Target, a rhodanese-like domain-containing protein from Bacillales: MEHQPLSVDNLVQKTKDKAPLVLLDVRDAEKFRTGSLQLDGVPLLHLPYAAMQEKNGLSELIANLPPEAQIVTVCTSGNKAEKAAALLREQGLTALSLNGGLTAWRKQNGEK

Starting binder, a nanobody (VHH): EVQLVESGGGLVQAGGSLRLSCVASGIGANLNFAAWYRQPPGNERDWVATIFRDDANYADSVKGRFTVSRDNAKNTLYLQMNSLEPEDTATYYCWDIKRYIWGQGTLVTVSS

This is the structural model for those sequences.
Amino acid sequence: MEHQPLSVDNLVQKTKDKAPLVLLDVRDAEKFRTGSLQLDGVPLLHLPYAAMQEKNGLSELIANLPPEAQIVTVCTSGNKAEKAAALLREQGLTALSLNGGLTAWRKQNGEK
Amino acid sequence: EVQLVESGGGLVQAGGSLRLSCVASGIGANLNFAAWYRQPPGNERDWVATIFRDDANYADSVKGRFTVSRDNAKNTLYLQMNSLEPEDTATYYCWDIKRYIWGQGTLVTVSS
Repeated sequence: MEHQPLSVDNLVQKTKDKAPLVLLDVRDAEKFRTGSLQLDGVPLLHLPYAAMQEKNGLSELIANLPPEAQIVTVCTSGNKAEKAAALLREQGLTALSLNGGLTAWRKQNGEK
Repeated sequence: EVQLVESGGGLVQAGGSLRLSCVASGIGANLNFAAWYRQPPGNERDWVATIFRDDANYADSVKGRFTVSRDNAKNTLYLQMNSLEPEDTATYYCWDIKRYIWGQGTLVTVSS
């Protein structure tokens, strides 16, 4: 439960819970420029998964997040986002991936 | 203690421009991870834009019209608003996402 990917419904519910929530799109820059998931009141950040794997690739992110931030990682289908969430958890951060990624989000929220 | 003070609001005619400022003060103040929100009269706050490092993201309703920038030497976040419309009328708030601190807001009124 603590590390299971979030459903789209669970993500929407989290936006209502007042918890500090941050979206992290982990796709490469080219894909990020085409558009990403947006939620009102939730900051959206971009950090490609390849950059997260570099030496000290997470240091600036960690330094600038709220102490209690919950991070939801996002990619196209969810697999890379789950790997990214695992890296973040190894650093002591609270991180979950969006199950089904942008594909699932768009299906449920009318972007086809 | 960090404090945020917005300024630059006022009355402007539709099609006009304004530049808002958000000055962060106090020990450790910076705006590396920050956002602009707005609250139209009688409504909830709406997300406008977020900046993290050199990356900015915008709500669809303001893309192409609004630009966020930051001057690190002055600890100041800016919102350049062009092609203003009456629906942009709102109190605009600056948010230091890292510290979870809001400013007091600055009122923008766009007359038709």

All structures and binding effects were computed rather than measured. Residues were numbered sequentially along each chain, not by an antibody scheme.

The target site comprised strand residues V22 and P43–H46, helix residues E60–N64 and neighbouring loops. Binder F33 (CDR1), F52 (CDR2) and W95, I97 and Y100 (CDR3) covered its largely nonpolar surface. Binder R53 formed a salt bridge with target E60, while binder Y37, N57 and K98 hydrogen-bonded to the target backbone.

## Mutant 1

As long as N57→W + I97→Y was included, the binder was predicted to underperform the starting design, the first incumbent. N57 in CDR2 had hydrogen-bonded to the backbone of target L44, and I97 had rested against target P43 and P66. The mutant could not be placed reliably, so neither bulkier side chain could be singled out.

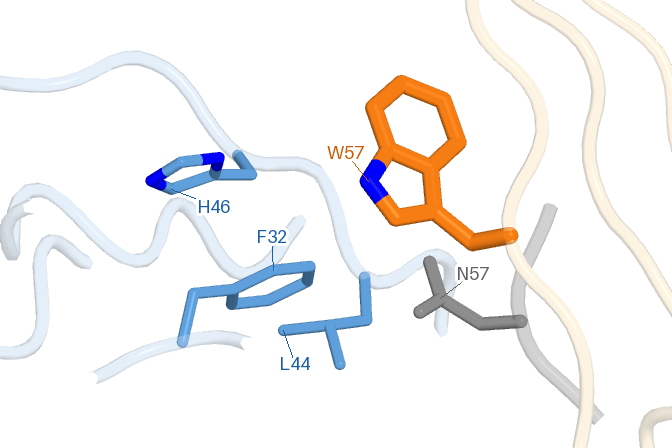
N57→W near target F32, L44 and H46, with the old side chain gray, the new one orange and target residues blue. Each close-up shows one of several predicted models, with close polar atoms joined by dashes; a bond that most other predictions lack is treated as absent in the text.

## Mutant 2

Relative to the incumbent, F33→Y + I97→W weakened the predicted association. F33 had contacted target V22, P43, L45 and N64, sharing P43 with I97. Both substitutions added bulk and a polar group there, but no dependable structure showed which mattered.

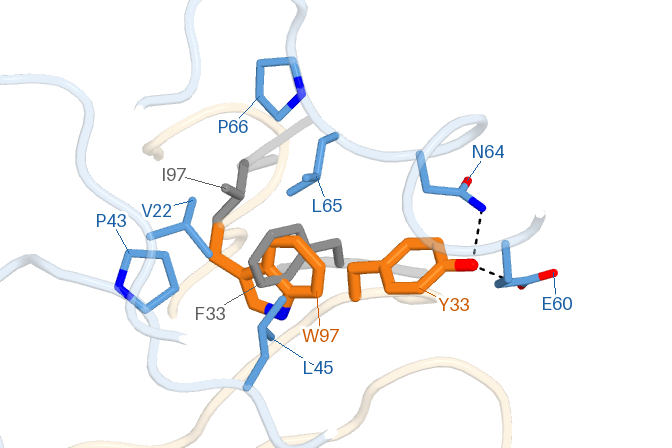
F33→Y + I97→W with target V22, P43, L45 and P66.

## Mutant 3

The status of Y58→E + Y100→K was diminished predicted affinity versus the incumbent. The backbone of Y58 (CDR2) had hydrogen-bonded to target Q38, and Y100 had lain against target P20 and P66. Two aromatic residues became charged, and their new contacts remained uncertain.

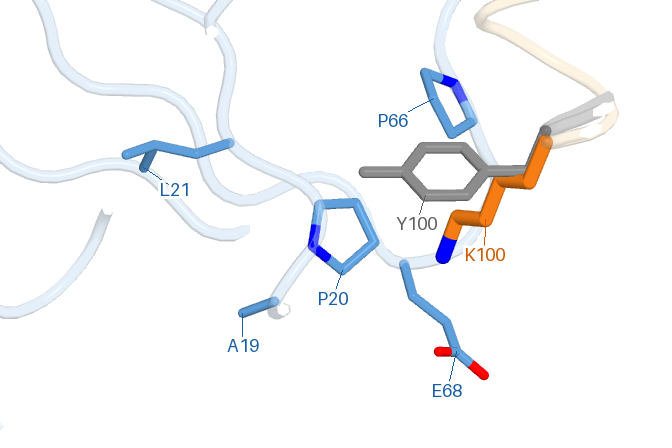
Y100→K overlaid on the earlier pose, near target P20, P66 and E68.

## Mutant 4

Our model estimated that F52→R diminished binding. F52 had nestled against target L45, L61 and N64. Although no reliable arrangement emerged, a charged side chain was probably a poor partner for the two leucines.

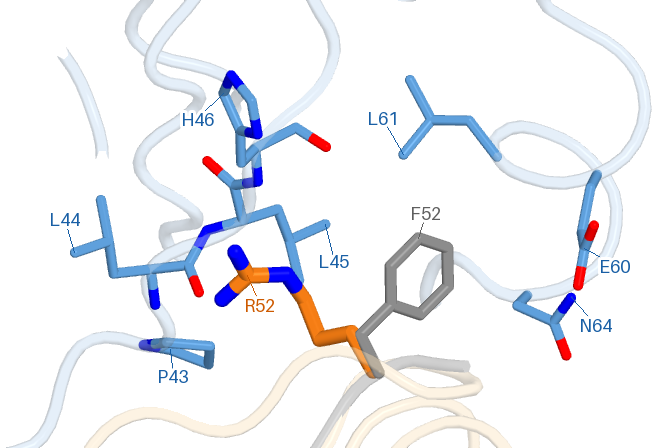
F52→R overlaid on the earlier pose, near target L45, L61 and N64.

## Mutant 5

With G28→S + D55→E on the binder, predicted binding was flat, and the incumbent stayed. Position 28 (CDR1) made no lasting target contact in either form. In CDR2, D55 had only grazed target H46, whereas the longer E55 hydrogen-bonded to it. Elsewhere, binder Y37 gained a hydrogen bond to the target V42 backbone and binder F33 lost target V22, so gains and losses may have cancelled.

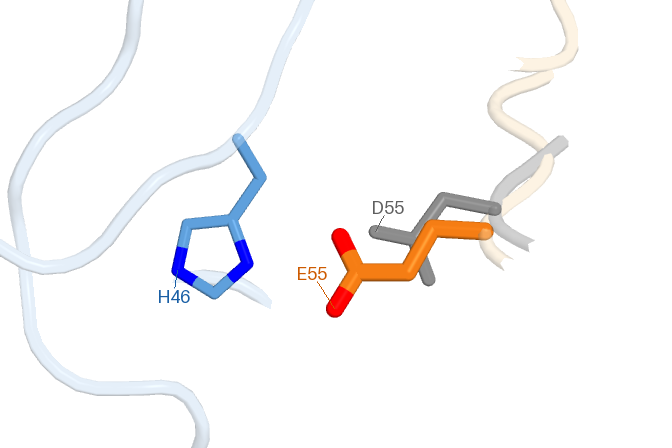
D55→E beside target H46.

## Mutant 6

Put simply, N32→D + F52→G was predicted to make the binder stick less tightly. N32 (CDR1) had merely brushed target N64. Glycine removed the ring that had covered target L45 and L61, a plausible cause, although the substitutions were not separated and the mutant's placement was uncertain.

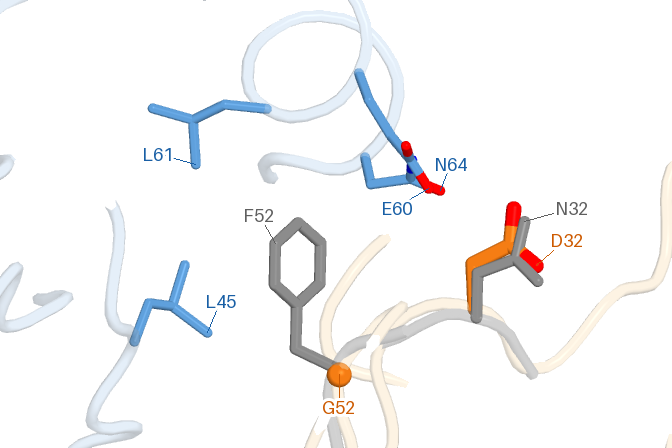
N32→D + F52→G overlaid on the earlier pose, near target L45, L61 and N64.

## Mutant 7

As long as it carried T50→I + Y100→N, the binder was expected to underperform the incumbent. T50 (CDR2) had scarcely reached target P43, while Y100 had met target P20 and P66. Asparagine offered less surface for those prolines, but without a trustworthy complex the cause stayed open.

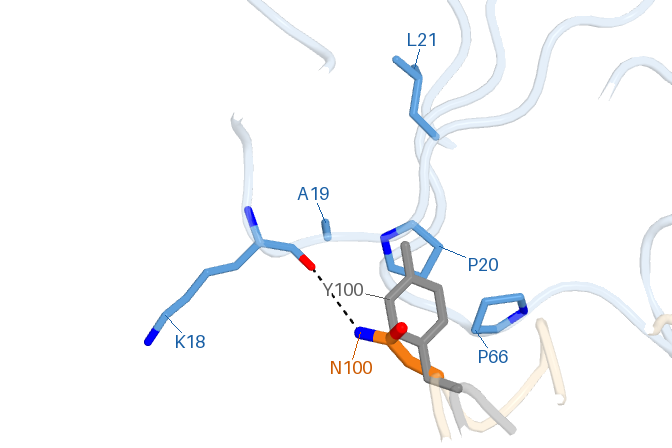
Y100→N with target P20, L21 and P66.

## Mutant 8

Relative to the incumbent, F33→Y + K98→R weakened the modelled association. K98 (CDR3) had touched target A63 and N64 and hydrogen-bonded to the A63 backbone; the new contacts could not be assigned. F33→Y, shared with mutant 2, may have put a hydroxyl in unsuitably nonpolar surroundings, although neither mutant isolated it.

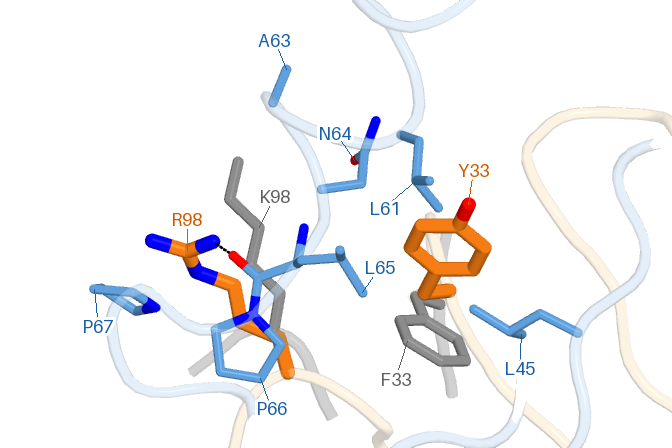
F33→Y + K98→R with target L45, A63, N64 and P66.

## Mutant 9

The status of R53→L + I97→W was greatly improved predicted affinity, and this mutant became the incumbent. L53 (CDR2) still lay against target E60, without the salt bridge. W97 kept target P43 but released P66, which binder F33 picked up. Binder N32 replaced F33 against target N64, and framework Y37 lost its contacts with target G41. This rearrangement did not readily explain so large a gain.

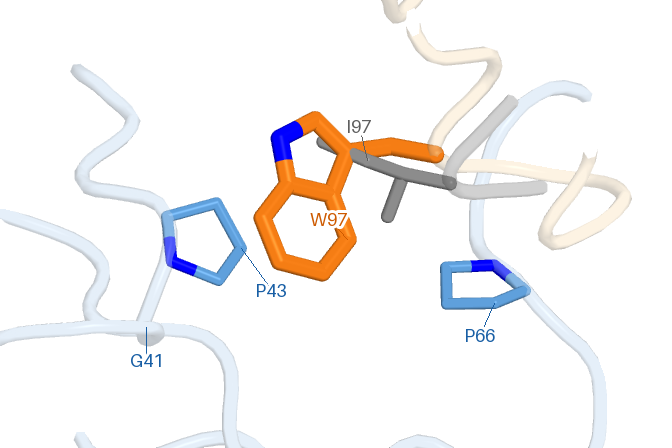
I97→W with target G41, P43 and P66.

## Mutant 10

Our model estimated that F52→Y + D55→Q boosted binding, and both were carried forward. Y52 preserved the ring contacts with target L45, L61 and N64 and added a hydrogen bond to the L61 backbone. Q55, longer than aspartate and neutral, settled against target H46 and hydrogen-bonded to its backbone. Binder W47 and Y100 also gained contact with target G41 and P20, respectively. Either substitution could have supplied the benefit.

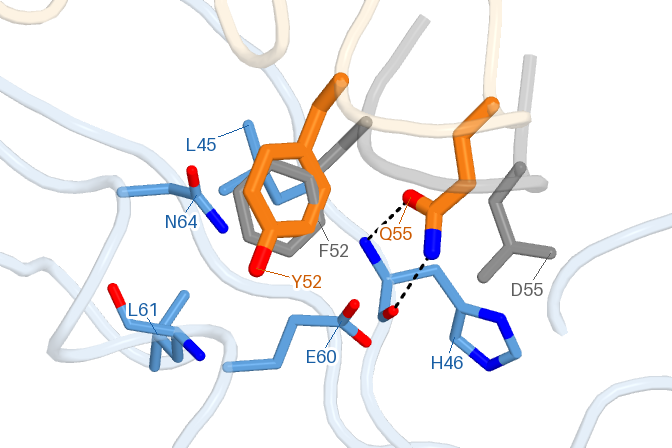
F52→Y + D55→Q with target L45, H46, L61 and N64.

## Mutant 11

With Y52→L + Y100→V on the binder, predicted binding was sharply down versus the incumbent. L52 retained only target L45, losing L61, N64 and the backbone hydrogen bond. Y100 had touched target P20, P66 and E68, whereas V100 held no persistent contact. Leucine apparently could not span strand and helix as the ring had.

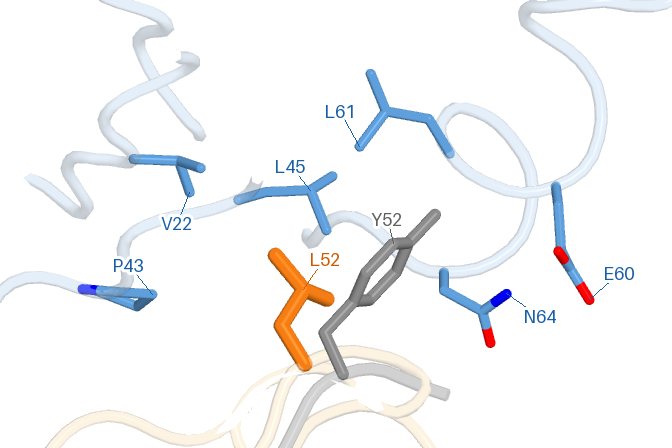
Y52→L with target L45, L61 and N64.

## Mutant 12

Put simply, the reversion L53→R was predicted to make the binder stick far less tightly. Arginine restored the salt bridge with target E60, and no other contact changed. This isolated leucine's advantage, which the contacts alone did not explain. Stripping water from the charged groups may have cost more than their pairing returned.

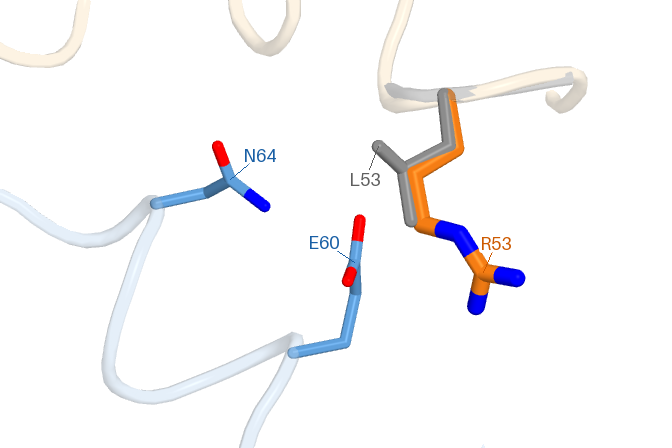
L53→R with target E60 and N64.

## Mutant 13

As long as L53→R + Q55→E was included, the binder was predicted to fall far short of the incumbent. The salt bridge to target E60 returned, but E55 lost the backbone hydrogen bond and only skimmed target F32 and H46. Binder N32, F33 and Y100 also shed contacts. Since L53→R alone had been very costly, the share of Q55→E was unclear.

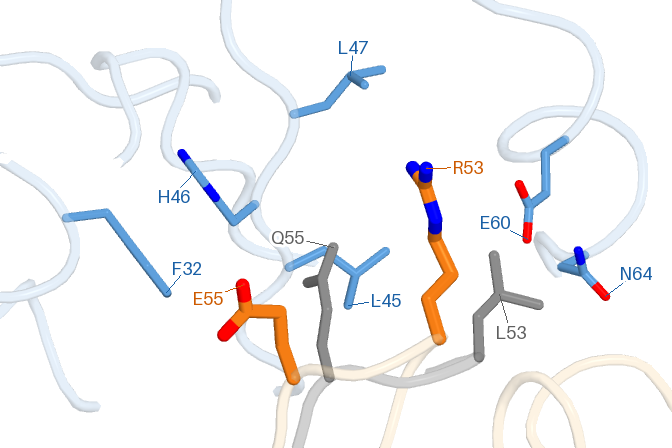
L53→R + Q55→E with target F32, H46 and E60.

## Mutant 14

Relative to the incumbent, F33→T + Y52→F greatly weakened the computed association. T33 exchanged contacts with target V22, P43, L45, L65 and P66 for a hydrogen bond to the N64 backbone. F52 kept its neighbours and added target L65, but lost the bond to the L61 backbone. Reduced nonpolar coverage at position 33 was the likelier cause, though it was not isolated.

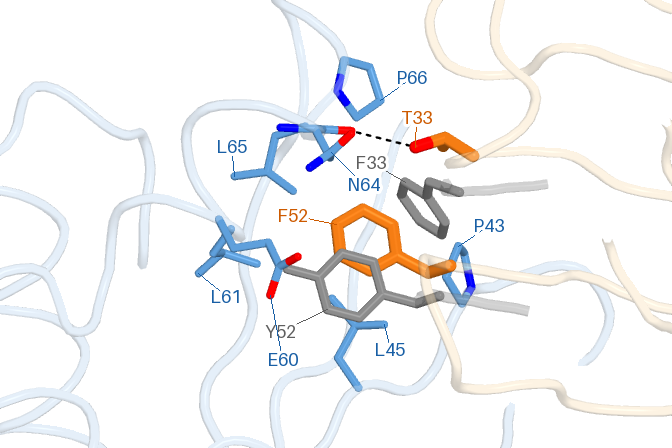
F33→T + Y52→F with target P43, L45, L61 and N64.

## Mutant 15

The status of N57→Q was improved predicted affinity, making this mutant the incumbent. Like asparagine, glutamine touched target L44 and hydrogen-bonded to its backbone, while binder Y52 lost its bond to target L61. The contacts therefore did not explain the gain; the extra methylene may have let the amide sit more comfortably.

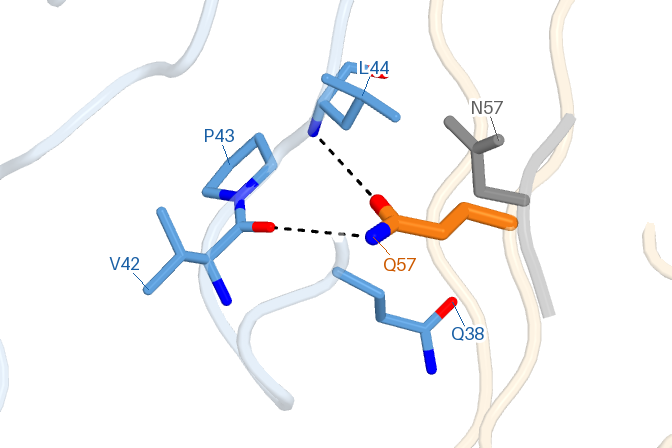
N57→Q with target Q38, V42, P43 and L44.

## Mutant 16

Our model estimated that Y52→W + Q55→F diminished binding. W52 retained the tyrosine's partners and also reached target L65. F55 leaned on target F32 and L44, giving up H46 and its backbone hydrogen bond. The added aromatic surface apparently failed to repay the lost bond, or the larger rings fitted less well.

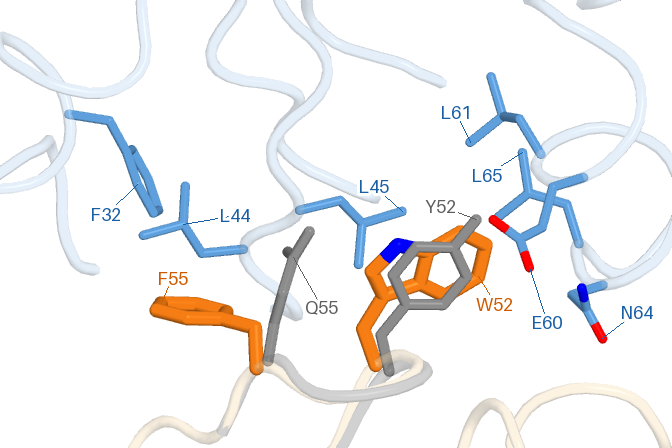
Y52→W + Q55→F with target F32, L44, L45, L61 and L65.

## Mutant 17

With Y100→V on the binder, predicted binding was flat, and the incumbent was retained. Valine only grazed target P66 and P67, whereas tyrosine had rested on P20 and P66. Binder W97 picked up target P20, perhaps compensating. This tolerance pointed to Y52→L as the main liability in mutant 11, although the backgrounds differed at position 57.

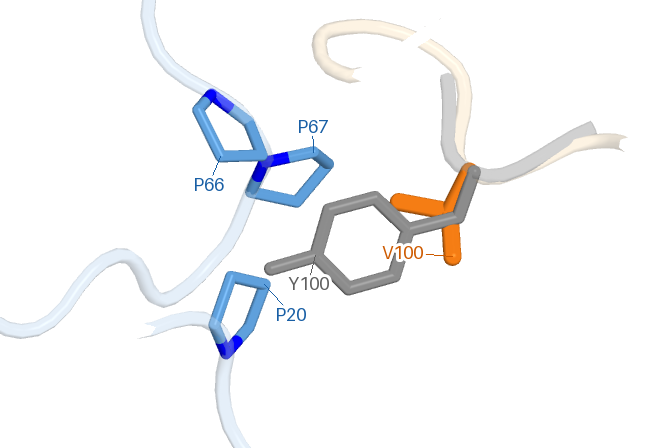
Y100→V with target P20, P66 and P67.

## Mutant 18

Put simply, F33→L + Y52→F was expected to make the binder stick far less tightly. L33 made only glancing contact with target L45, N64 and L65, whereas F52 kept its neighbours and added target E60. Binder Q57 and K98 lost hydrogen bonds to the backbones of target L44 and L65, respectively. Hydrophobicity alone seemed insufficient at position 33, though Y52→F may have contributed.

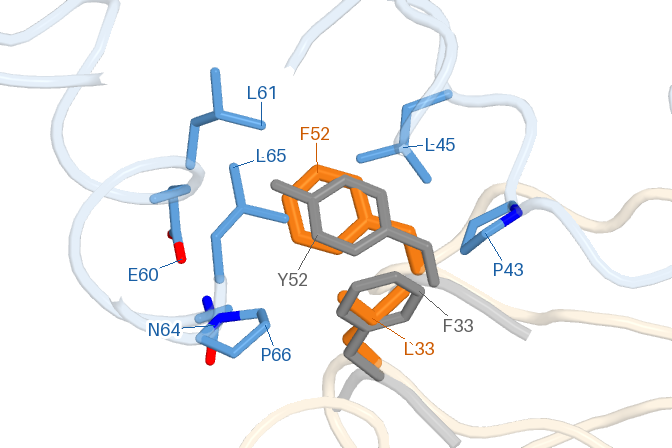
F33→L + Y52→F with target L45, L61, N64 and L65.

## Mutant 19

As long as it carried F33→D, the binder was predicted to underperform the incumbent by a wide margin. No credible bound arrangement was found. Aspartate presumably both uncovered target V22, P43, L45, L65 and P66 and brought a charge to that nonpolar patch.

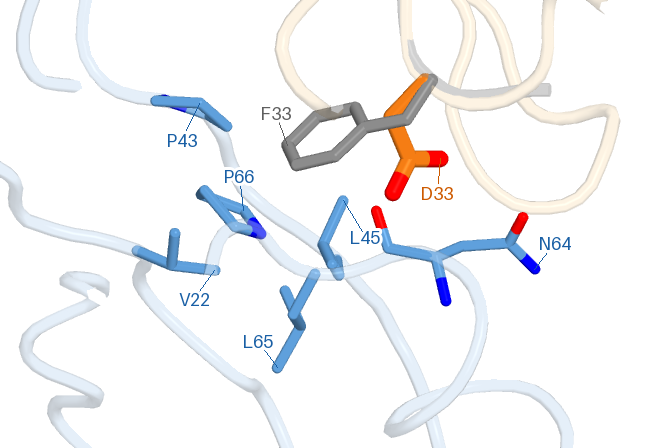
F33→D overlaid on the earlier pose, near target V22, P43, L45, L65 and P66.

## Final design

The best design was mutant 15, carrying F52→Y + R53→L + D55→Q + N57→Q + I97→W. Its interface was modelled with confidence, and its predicted binding far exceeded that of the starting design.

Final sequence: EVQLVESGGGLVQAGGSLRLSCVASGIGANLNFAAWYRQPPGNERDWVATIYLDQAQYADSVKGRFTVSRDNAKNTLYLQMNSLEPEDTATYYCWDWKRYIWGQGTLVTVSS

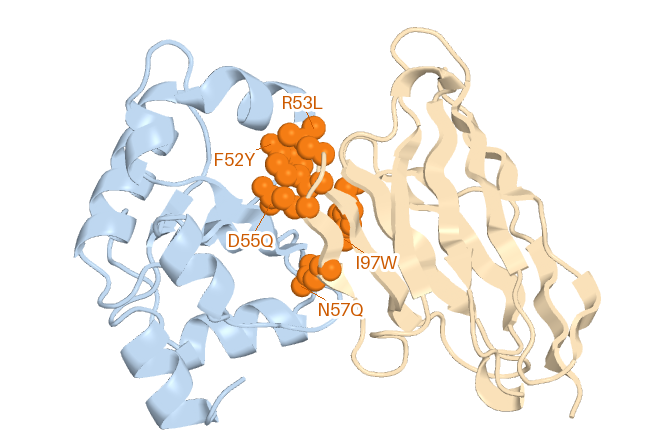
The final complex, with the target pale blue, the binder pale orange and side chains differing from the start as orange spheres.

The predictions favored an aromatic centre on the binder: phenylalanine at 33 over target V22, P43, L45, L65 and P66, and a ring at 52, tyrosine in the best design, spanning target L45, L61 and N64. At binder position 53 they strongly preferred leucine to arginine, despite the adjacent target E60.

Around this centre, they favored neutral amides that bonded to the target strand's backbone, with binder Q55 reaching H46 and Q57 reaching L44. Binder K98 bonded to the backbone of target A63 and L65, and W97 covered target P43, although neither contribution was isolated. Position 100 tolerated valine.

The predictions disfavored aspartate at binder position 33, arginine at 52, and every mutant that replaced F33 or removed the ring at 52. An added salt bridge, hydrogen bond or larger ring did not in itself ensure tighter predicted binding.